# Mutations in a nanobody designed against a DUF2577 domain-containing protein

The target was a DUF2577 domain-containing protein from Enterococcaceae.

Target sequence: MAGEHLARIIKDSKPKENHLSDMVYGVVTSTSPLTIRVDNRFSITRRHLILSQMVRPLSVTISVTIDGKTGTGSAPVFRSLQSGDRVRMLRISKGQKYYVLDRS

Starting nanobody, numbered sequentially along the chain: EVQLVESGGGLVQPGRSLTLSCAASGFTVSTALMTWYRQAPGKQRELVAFIHFDTALYADSVKGRFTISRDNAKNSIYLQMNSLRPEDTALYYCAALVRRGAGSRAYRSYWGQGTQVTVSS

Predicted complex (target, then binder):
């Protein structure tokens, strides 16, 4: 049907209609203090940034039991932001705050 | 198939309260970025609140009056709206940003049809 074909085309192009209207992209320029530049127009500093779990360090414990002997280890899931990271953010209250969702 | 179904809208007097609900199917709300947007006639759609993992955030215009919450067992989110004002009159949408698969960095957005809230004397 035409709707399904059109939906596939929209996914293959850069579909702005399929994202939240306040989504903003940026690049981390510093981590001390954390600073994110949006385009070449302005920078957002730490006091206006709220970090999701997906851009803060998280590791999980993995346990494997073989022949009654248990081995455990740690596997990282998310890491801290680094200079050069590209991020997705949700703009809140016309730019008063930005929620840093994940690295893109 | 993903669906978001809003309910709970209506006509209320200023100062009263209303609870909106959004039931989701086709994905799990617990890890999605779940949002409420609103659009008044002649205005741009604006973010009202969202919940993502353990973070809930609000637009300044509703902070202190509105509360977003999530019930993972019912796969639903809610918007408790207190101290309603005429300027809260709008079509309220539930929207979700969902990863397209495990390990994917691509997201897909989904929108409900909206539920009307009218605050009038």
């Amino acid at each position: 049907m035409a709707g399904e074909h059109l939906a596939r085309i929209i996914k293959d192009s850069k579909p702005k209609e399929n994202h939240l209207s306040d989504m903003v992209y940026g690049v981390v320029t510093s981590t001390s203090p954390l600073t994110i530049r949006v385009d070449n127009r302005f920078s957002i500093t730490r006091r206006h940034l709220i970090l999701s779990q997906m851009v803060r360090p998280l590791s999980v414990t993995i346990s494997v039991t073989i022949d009654g002997k248990t081995g455990t280890g740690s596997a990282p899931v998310f890491r801290s932001l680094q200079s050069g990271d590209r991020v997705r953010m949700l703009r809140i209250s016309k730019g008063q705050k930005y929620y840093v969702l994940d690295r893109s | 198939e993903v669906q978001l179904v809003e309910s709970g809208g209506g006509l209320v007097q200023p100062g009263r309260s209303l609870t909106l609900s959004c039931a989701a199917s086709g994905f799990t709300v617990s890890t999605a970025l779940m949002t409420w947007y609103r659009q008044a006639p002649g205005k741009q759609r604006e973010l009202v609140a969202f919940i993502h993992f353990d973070t809930a955030l609000y637009a300044d215009s509703v902070k202190g009056r509105f509360t977003i919450s999530r019930d993972n067992a019912k796969n639903s989110i809610y918007l408790q709206m207190n101290s309603l004002r005429p300027e809260d009159t709008a079509l309220y949408y539930c929207a979700a940003l969902v990863r397209r698969g495990a390990g994917s960095r691509a997201y897909r957005s989904y929108w409900g049809q909206g539920t009307q809230v009218t605050v009038s004397s």

All structures and binding effects described here were computed, and none was measured experimentally.

(1) With Tyr107Arg in CDR3, predicted affinity climbed above that of the starting design. Both side chains lay against target Arg88, Leu101 and Asp102, but arginine replaced a hydrogen bond to Asp102 with a salt bridge, while binder Arg99 lost its own bridge to that residue. The new charge pair presumably outweighed repulsion from target Arg88. This variant became the parent.

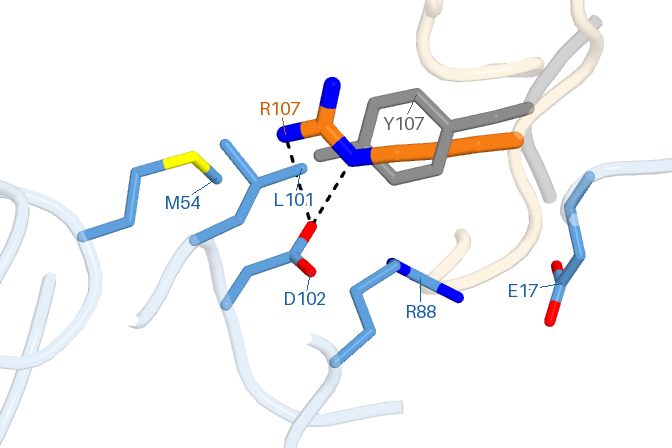
Tyr107Arg near target Arg88, Leu101 and Asp102, with the old side chain gray, the new one orange and target residues blue. The close-ups each come from a single predicted structure, whose polar contacts are dashed; a bond that most other predictions lack is treated as absent in the text.

(2) His52Trp, Phe53Ser, Ala95Lys and Ser109Thr together were predicted to reduce affinity sharply compared with the parent. In the parent's CDR2, His52 had hydrogen-bonded to target Tyr99, and Phe53 had rested against target Gln53 and Met54. The variant could not be placed reliably, so its contacts offered no explanation.

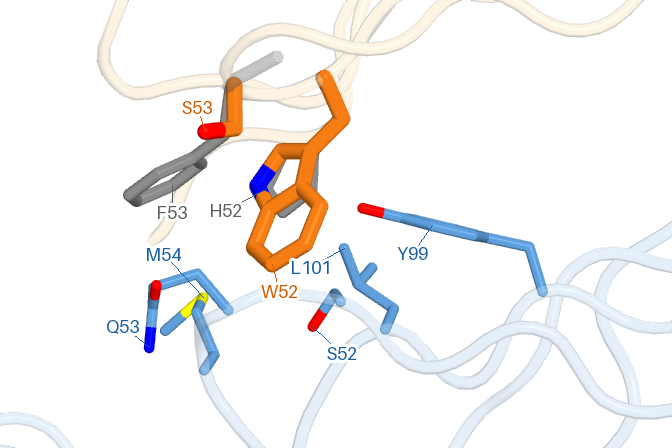
His52Trp and Phe53Ser, overlaid on the parent's pose, near target Gln53, Met54, Tyr99 and Leu101.

(3) Phe53Ser alone gave what was predicted to be a far poorer binder than the parent. Serine lost the ring's packing against target Gln53 and Met54, the binder shifted, and its His52 also left Met54. A small polar side chain probably could not cover the methionine.

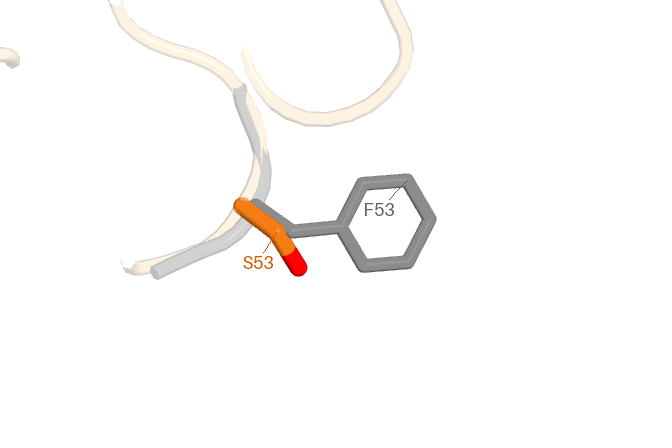
Phe53Ser, with the parent overlaid on the variant's pose.

(4) His52Leu was expected to lower affinity greatly. Histidine had contacted target Met54, Tyr99 and Leu101, whereas the leucine variant had no dependable binding arrangement. Leucine lacks both the flat ring and the polar atoms needed to hydrogen-bond to Tyr99, and either loss may have mattered.

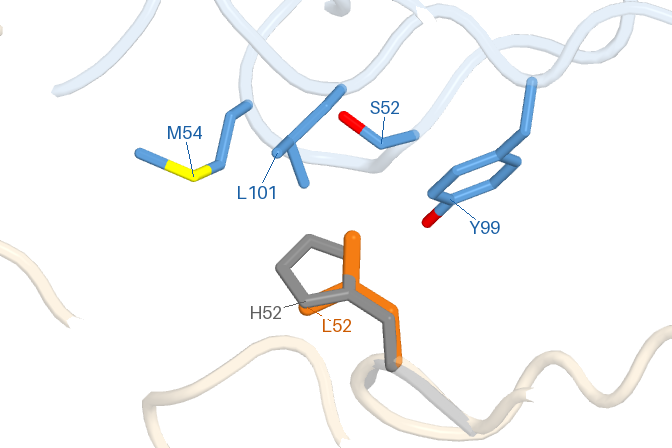
His52Leu, overlaid on the parent's pose, near target Met54, Tyr99 and Leu101.

(5) His52Ile yielded a binder modelled to grip the target far less firmly than the parent. It docked differently, with isoleucine only grazing target Ile62 and making none of the histidine's contacts. This second aliphatic replacement suggested that hydrophobicity alone was insufficient here.

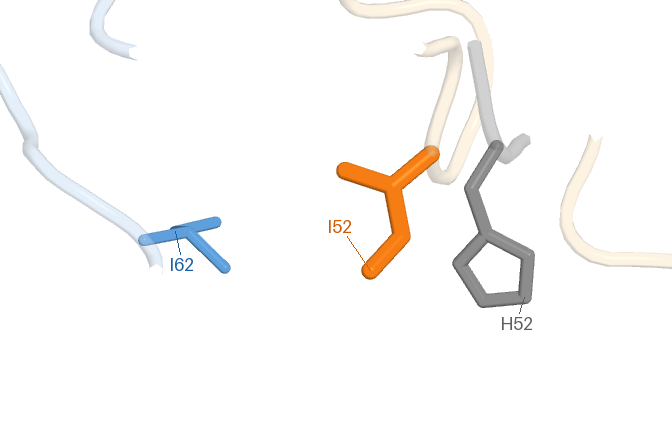
His52Ile near target Ile62, with the parent overlaid on the variant's pose.

(6) Leu57Glu in CDR2 produced tighter predicted binding than the parent. Leucine had touched target Ile50, Ile92 and Tyr99, and glutamate kept only the two isoleucines. Its methylene groups may have supplied this packing while the carboxylate stayed solvated, but no new contact explained the gain. The mutation was carried forward with Tyr107Arg.

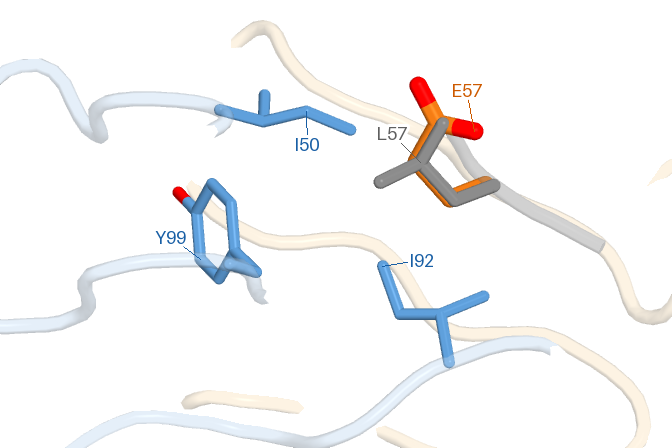
Leu57Glu beside target Ile50, Ile92 and Tyr99.

(7) When Thr35Phe, His52Tyr, Asp54Gly and Arg107Gln were combined, predicted affinity fell steeply. In a shifted pose, binder Phe35 reached target Leu20 and Leu90, and binder Tyr52 hydrogen-bonded to target Asp102 instead of Tyr99. The glutamine bonded to target Arg88, but the salt bridge to Asp102 was gone. No single mutation could be held responsible.

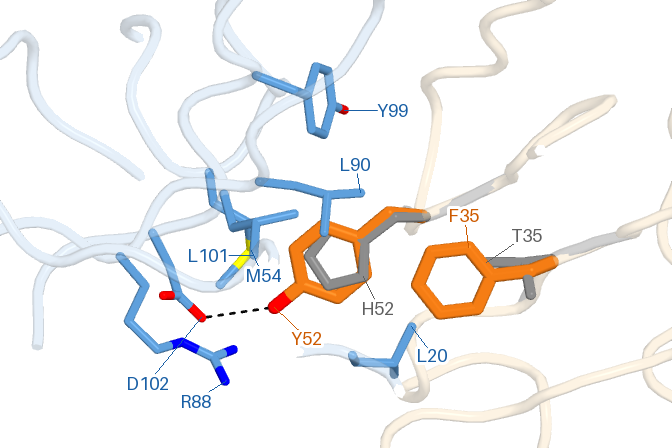
His52Tyr and Thr35Phe near target Leu20, Leu90, Tyr99 and Asp102, with the parent overlaid on the variant's pose.

(8) Arg100Leu in CDR3 was predicted to preserve the parent's affinity. Arginine had no persistent partner and leucine merely brushed target Glu17, consistent with a peripheral position. Binder Tyr37 exchanged its hydrogen bond to target Asp22 for one to the Ser21 backbone. The parent was retained.

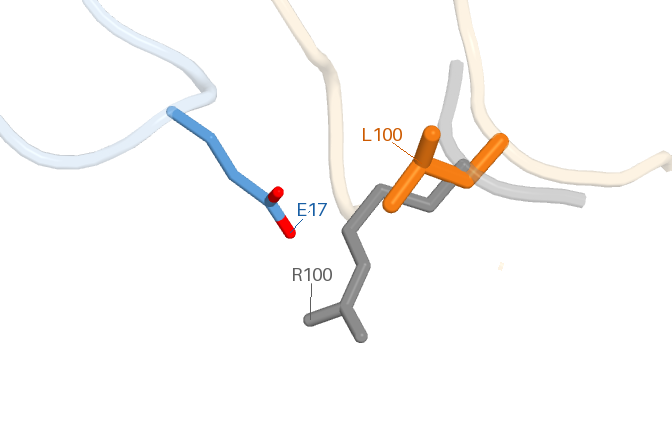
Arg100Leu near target Glu17.

(9) Thr35Val in CDR1 was computed to be on par with the parent. These similarly shaped side chains both only skimmed target Leu20, suggesting that the hydroxyl contributed little. Binder Tyr37 again switched its hydrogen bond from target Asp22 to Ser21. The mutation was not kept.

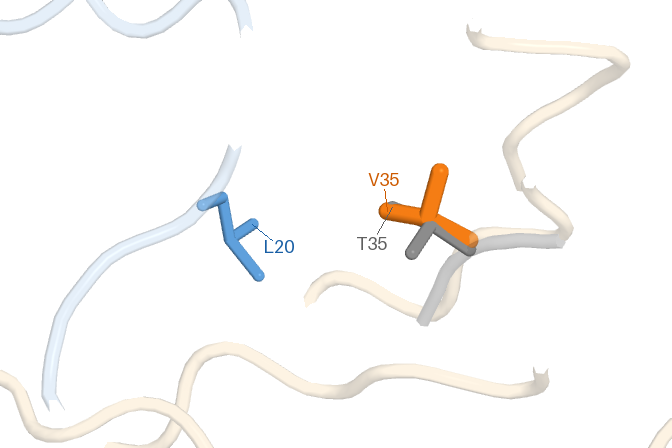
Thr35Val near target Leu20.

(10) Phe50Ala, Thr55Tyr, Arg99Leu and Ser109Thr together were expected to lower affinity severely. Binder Phe50 had covered target Leu90, Ile92 and Tyr99, whereas alanine scarcely reached Leu90. The new tyrosine lay against target Ile50, Ile92 and Tyr99, and the new threonine bonded to the backbone of target Asn18, but binder Arg105 lost its backbone hydrogen bond to target Arg88. Removing the phenyl ring from a hydrophobic patch was a plausible cause, although no variant isolated it.

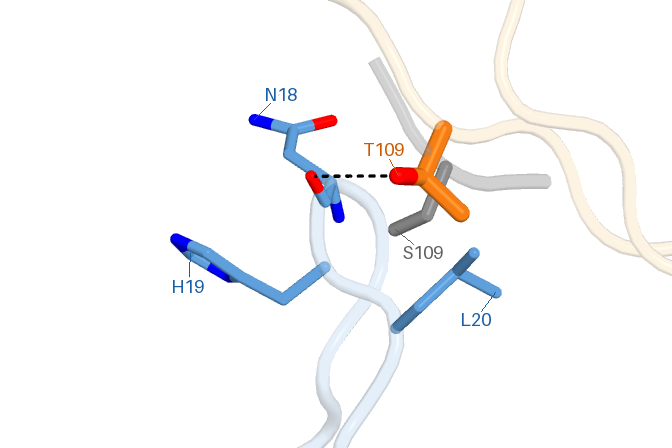
Ser109Thr beside target Asn18, His19 and Leu20.

(11) Asp54Thr in CDR2 yielded a binder modelled to hold the target about as firmly as the parent. Aspartate had made only glancing contact with target Arg56, and threonine had no lasting partner, so the opposite charges probably contributed little. The parent was unchanged.

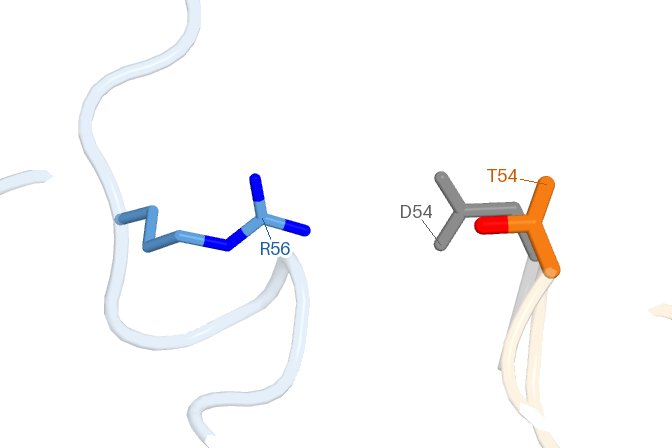
Asp54Thr near target Arg56.

(12) Ala56Thr in CDR2 produced predicted binding roughly equivalent to the parent's. Neither residue engaged the target consistently, which probably explained why the added bulk was tolerated. The mutation was not adopted.

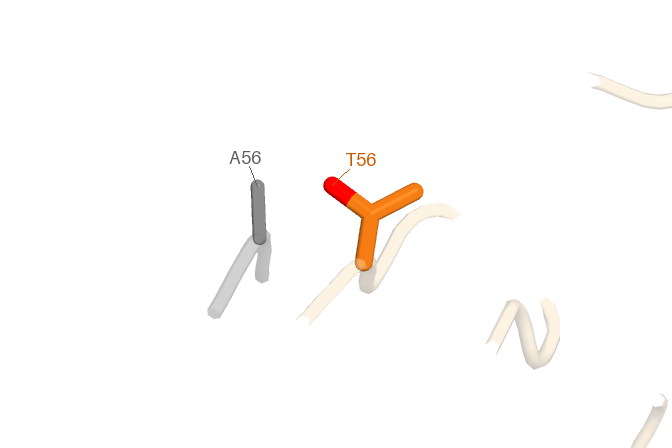
Ala56Thr in the binder.

(13) With the reversion Arg107Tyr, predicted affinity dropped below the parent's. The salt bridge to target Asp102 became a hydrogen bond again, and binder Arg99 recovered its bridge to that aspartate. Together with variant 1, this suggested that the positive charge was better supplied from binder position 107. Arginine was retained.

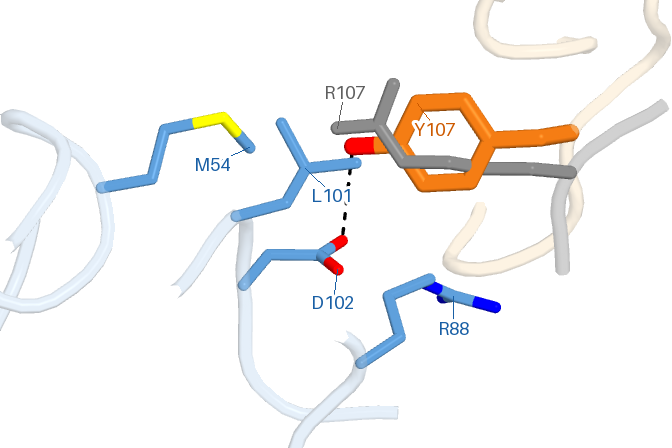
Arg107Tyr beside target Arg88, Leu101 and Asp102.

(14) Leu97Phe in CDR3 was predicted to maintain the parent's affinity. Leucine had contacted target Leu20 and Met23, and phenylalanine kept only Leu20, while binder Arg99 gained packing against target Met54 and a salt bridge to Asp102. The larger ring offered no apparent net benefit and was not kept.

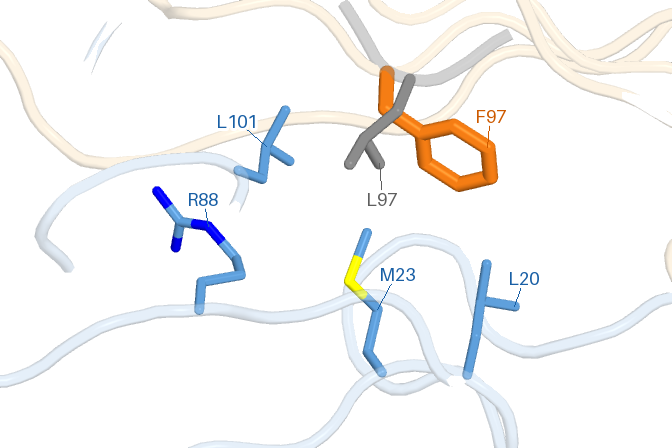
Leu97Phe near target Leu20, Met23, Arg88 and Leu101.

(15) Ala96Tyr in CDR3 was computed to give a poorer binder than the parent. Alanine had lightly touched target Leu20, but tyrosine found no stable partner. The binder shifted, bringing its Arg45 and Tyr93 against target Pro15 and its Lys63 near the like-charged target Lys97. Binder Arg105 lost its contacts with target Arg88 and Arg103. The ring may have been too bulky for the original arrangement.

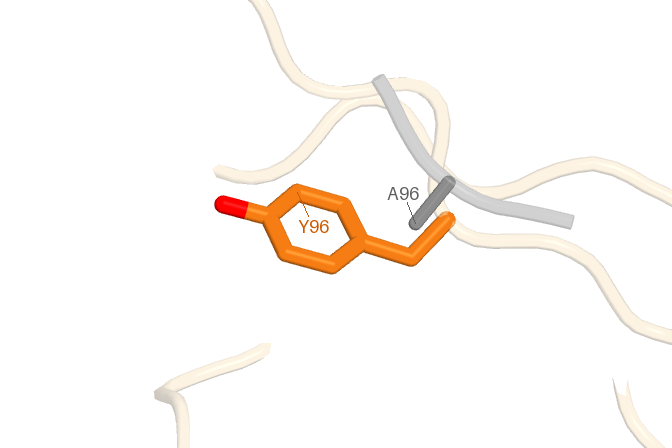
Ala96Tyr in the binder.

(16) Thr28Pro, Asp54Gly, Glu57Val and Arg100Glu together were expected to weaken binding greatly. Binder position 57 left target Ile50 and Ile92 for Ile62, Gly73, Ser74 and Ala75, outside the usual site, and binder Asp60 lost its hydrogen bond to target Ser93. The other new residues made no sustained contacts, and the individual effects could not be separated.

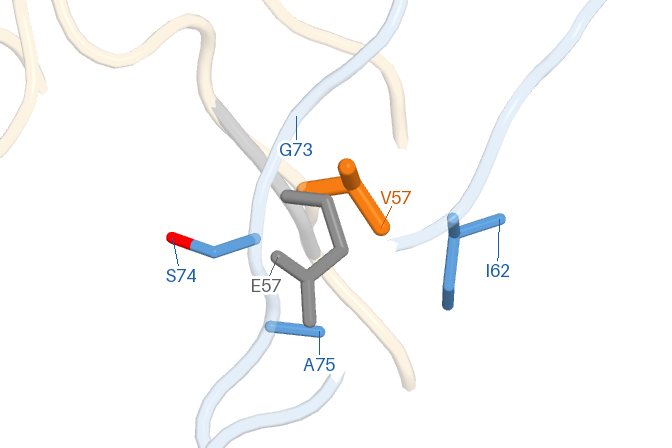
Glu57Val near target Ile62, Gly73, Ser74 and Ala75, with the parent overlaid on the variant's pose.

(17) His52Val, Tyr58His, Leu97Trp and Arg105Ser yielded a binder predicted to grip far less firmly than the parent. The mutations removed the histidine bonded to target Tyr99 and the arginine lying against target Arg103 and Ser104. No trustworthy pose emerged to explain the result, although it agreed with the earlier sensitivity of binder position 52.

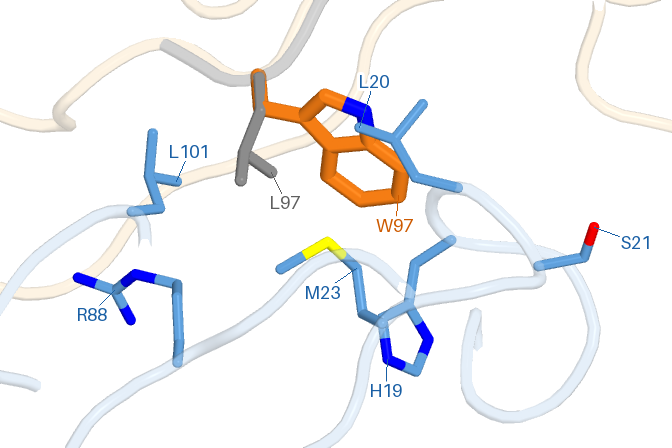
Leu97Trp, overlaid on the parent's pose, near target His19, Leu20, Ser21 and Met23.

(18) Phe53Leu, Thr55Val, Leu97Ala and Ala102Pro together produced tighter predicted binding than the parent. Valine kept the threonine's contact with target Tyr99, and proline, like the alanine before it, had no regular partner. Packing thinned between binder position 53 and target Gln53 and Met54, and between binder position 97 and target Leu20 and Met23. However, binder Leu33 gained contact with target Leu90, and binder Arg99 with target Met54. Smaller side chains may have let the loops settle better, but no mutation could be credited individually. All four were kept.

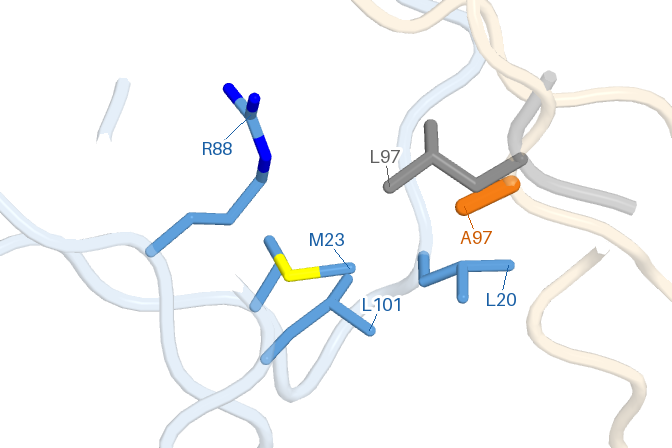
Leu97Ala near target Leu20, Met23, Arg88 and Leu101.

The best design overall was variant 18, which carried Phe53Leu, Thr55Val, Leu57Glu, Leu97Ala, Ala102Pro and Tyr107Arg. It was predicted to bind far better than the starting nanobody, and its interface was modelled with confidence.

Final sequence: EVQLVESGGGLVQPGRSLTLSCAASGFTVSTALMTWYRQAPGKQRELVAFIHLDVAEYADSVKGRFTISRDNAKNSIYLQMNSLRPEDTALYYCAAAVRRGPGSRARRSYWGQGTQVTVSS

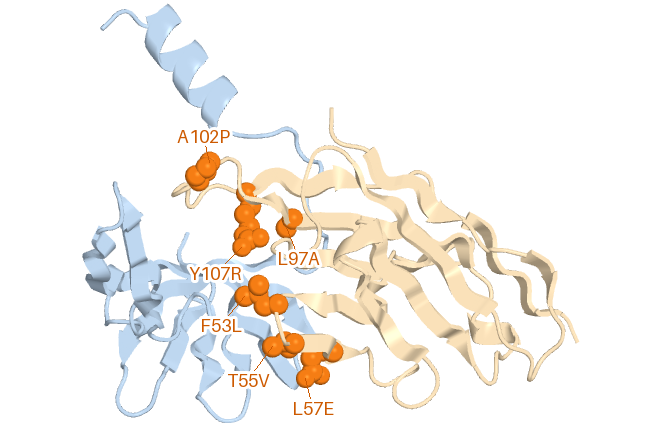
The final complex, with the target pale blue, the binder pale orange and side chains differing from the start shown as orange spheres.

The predictions favored a binder that covered the target's hydrophobic strand residues Leu90, Ile92, Tyr99 and Leu101, here using binder Leu33, Leu47, Phe50 and Val55. Histidine was preferred at binder position 52, where it combined packing with a hydrogen bond to target Tyr99. Single mutations supported arginine over tyrosine at binder position 107, opposite target Asp102, and glutamate over leucine at 57, beside target Ile50 and Ile92. Around this core, binder Tyr37, Asp60 and the Arg105 backbone hydrogen-bonded to target Asp22, Ser93 and Arg88, respectively, while binder Ser109 and Trp111 met target Leu20.

Binder position 53 appeared to need a hydrophobic side chain near target Met54, such as phenylalanine or, in the final combination, leucine. Binder positions 35, 54, 56, 97 and 100 tolerated the single mutations tried, without benefit. The predictions argued against replacing the binder's His52, placing serine at 53 or tyrosine at 96 and, less certainly, removing the ring of Phe50.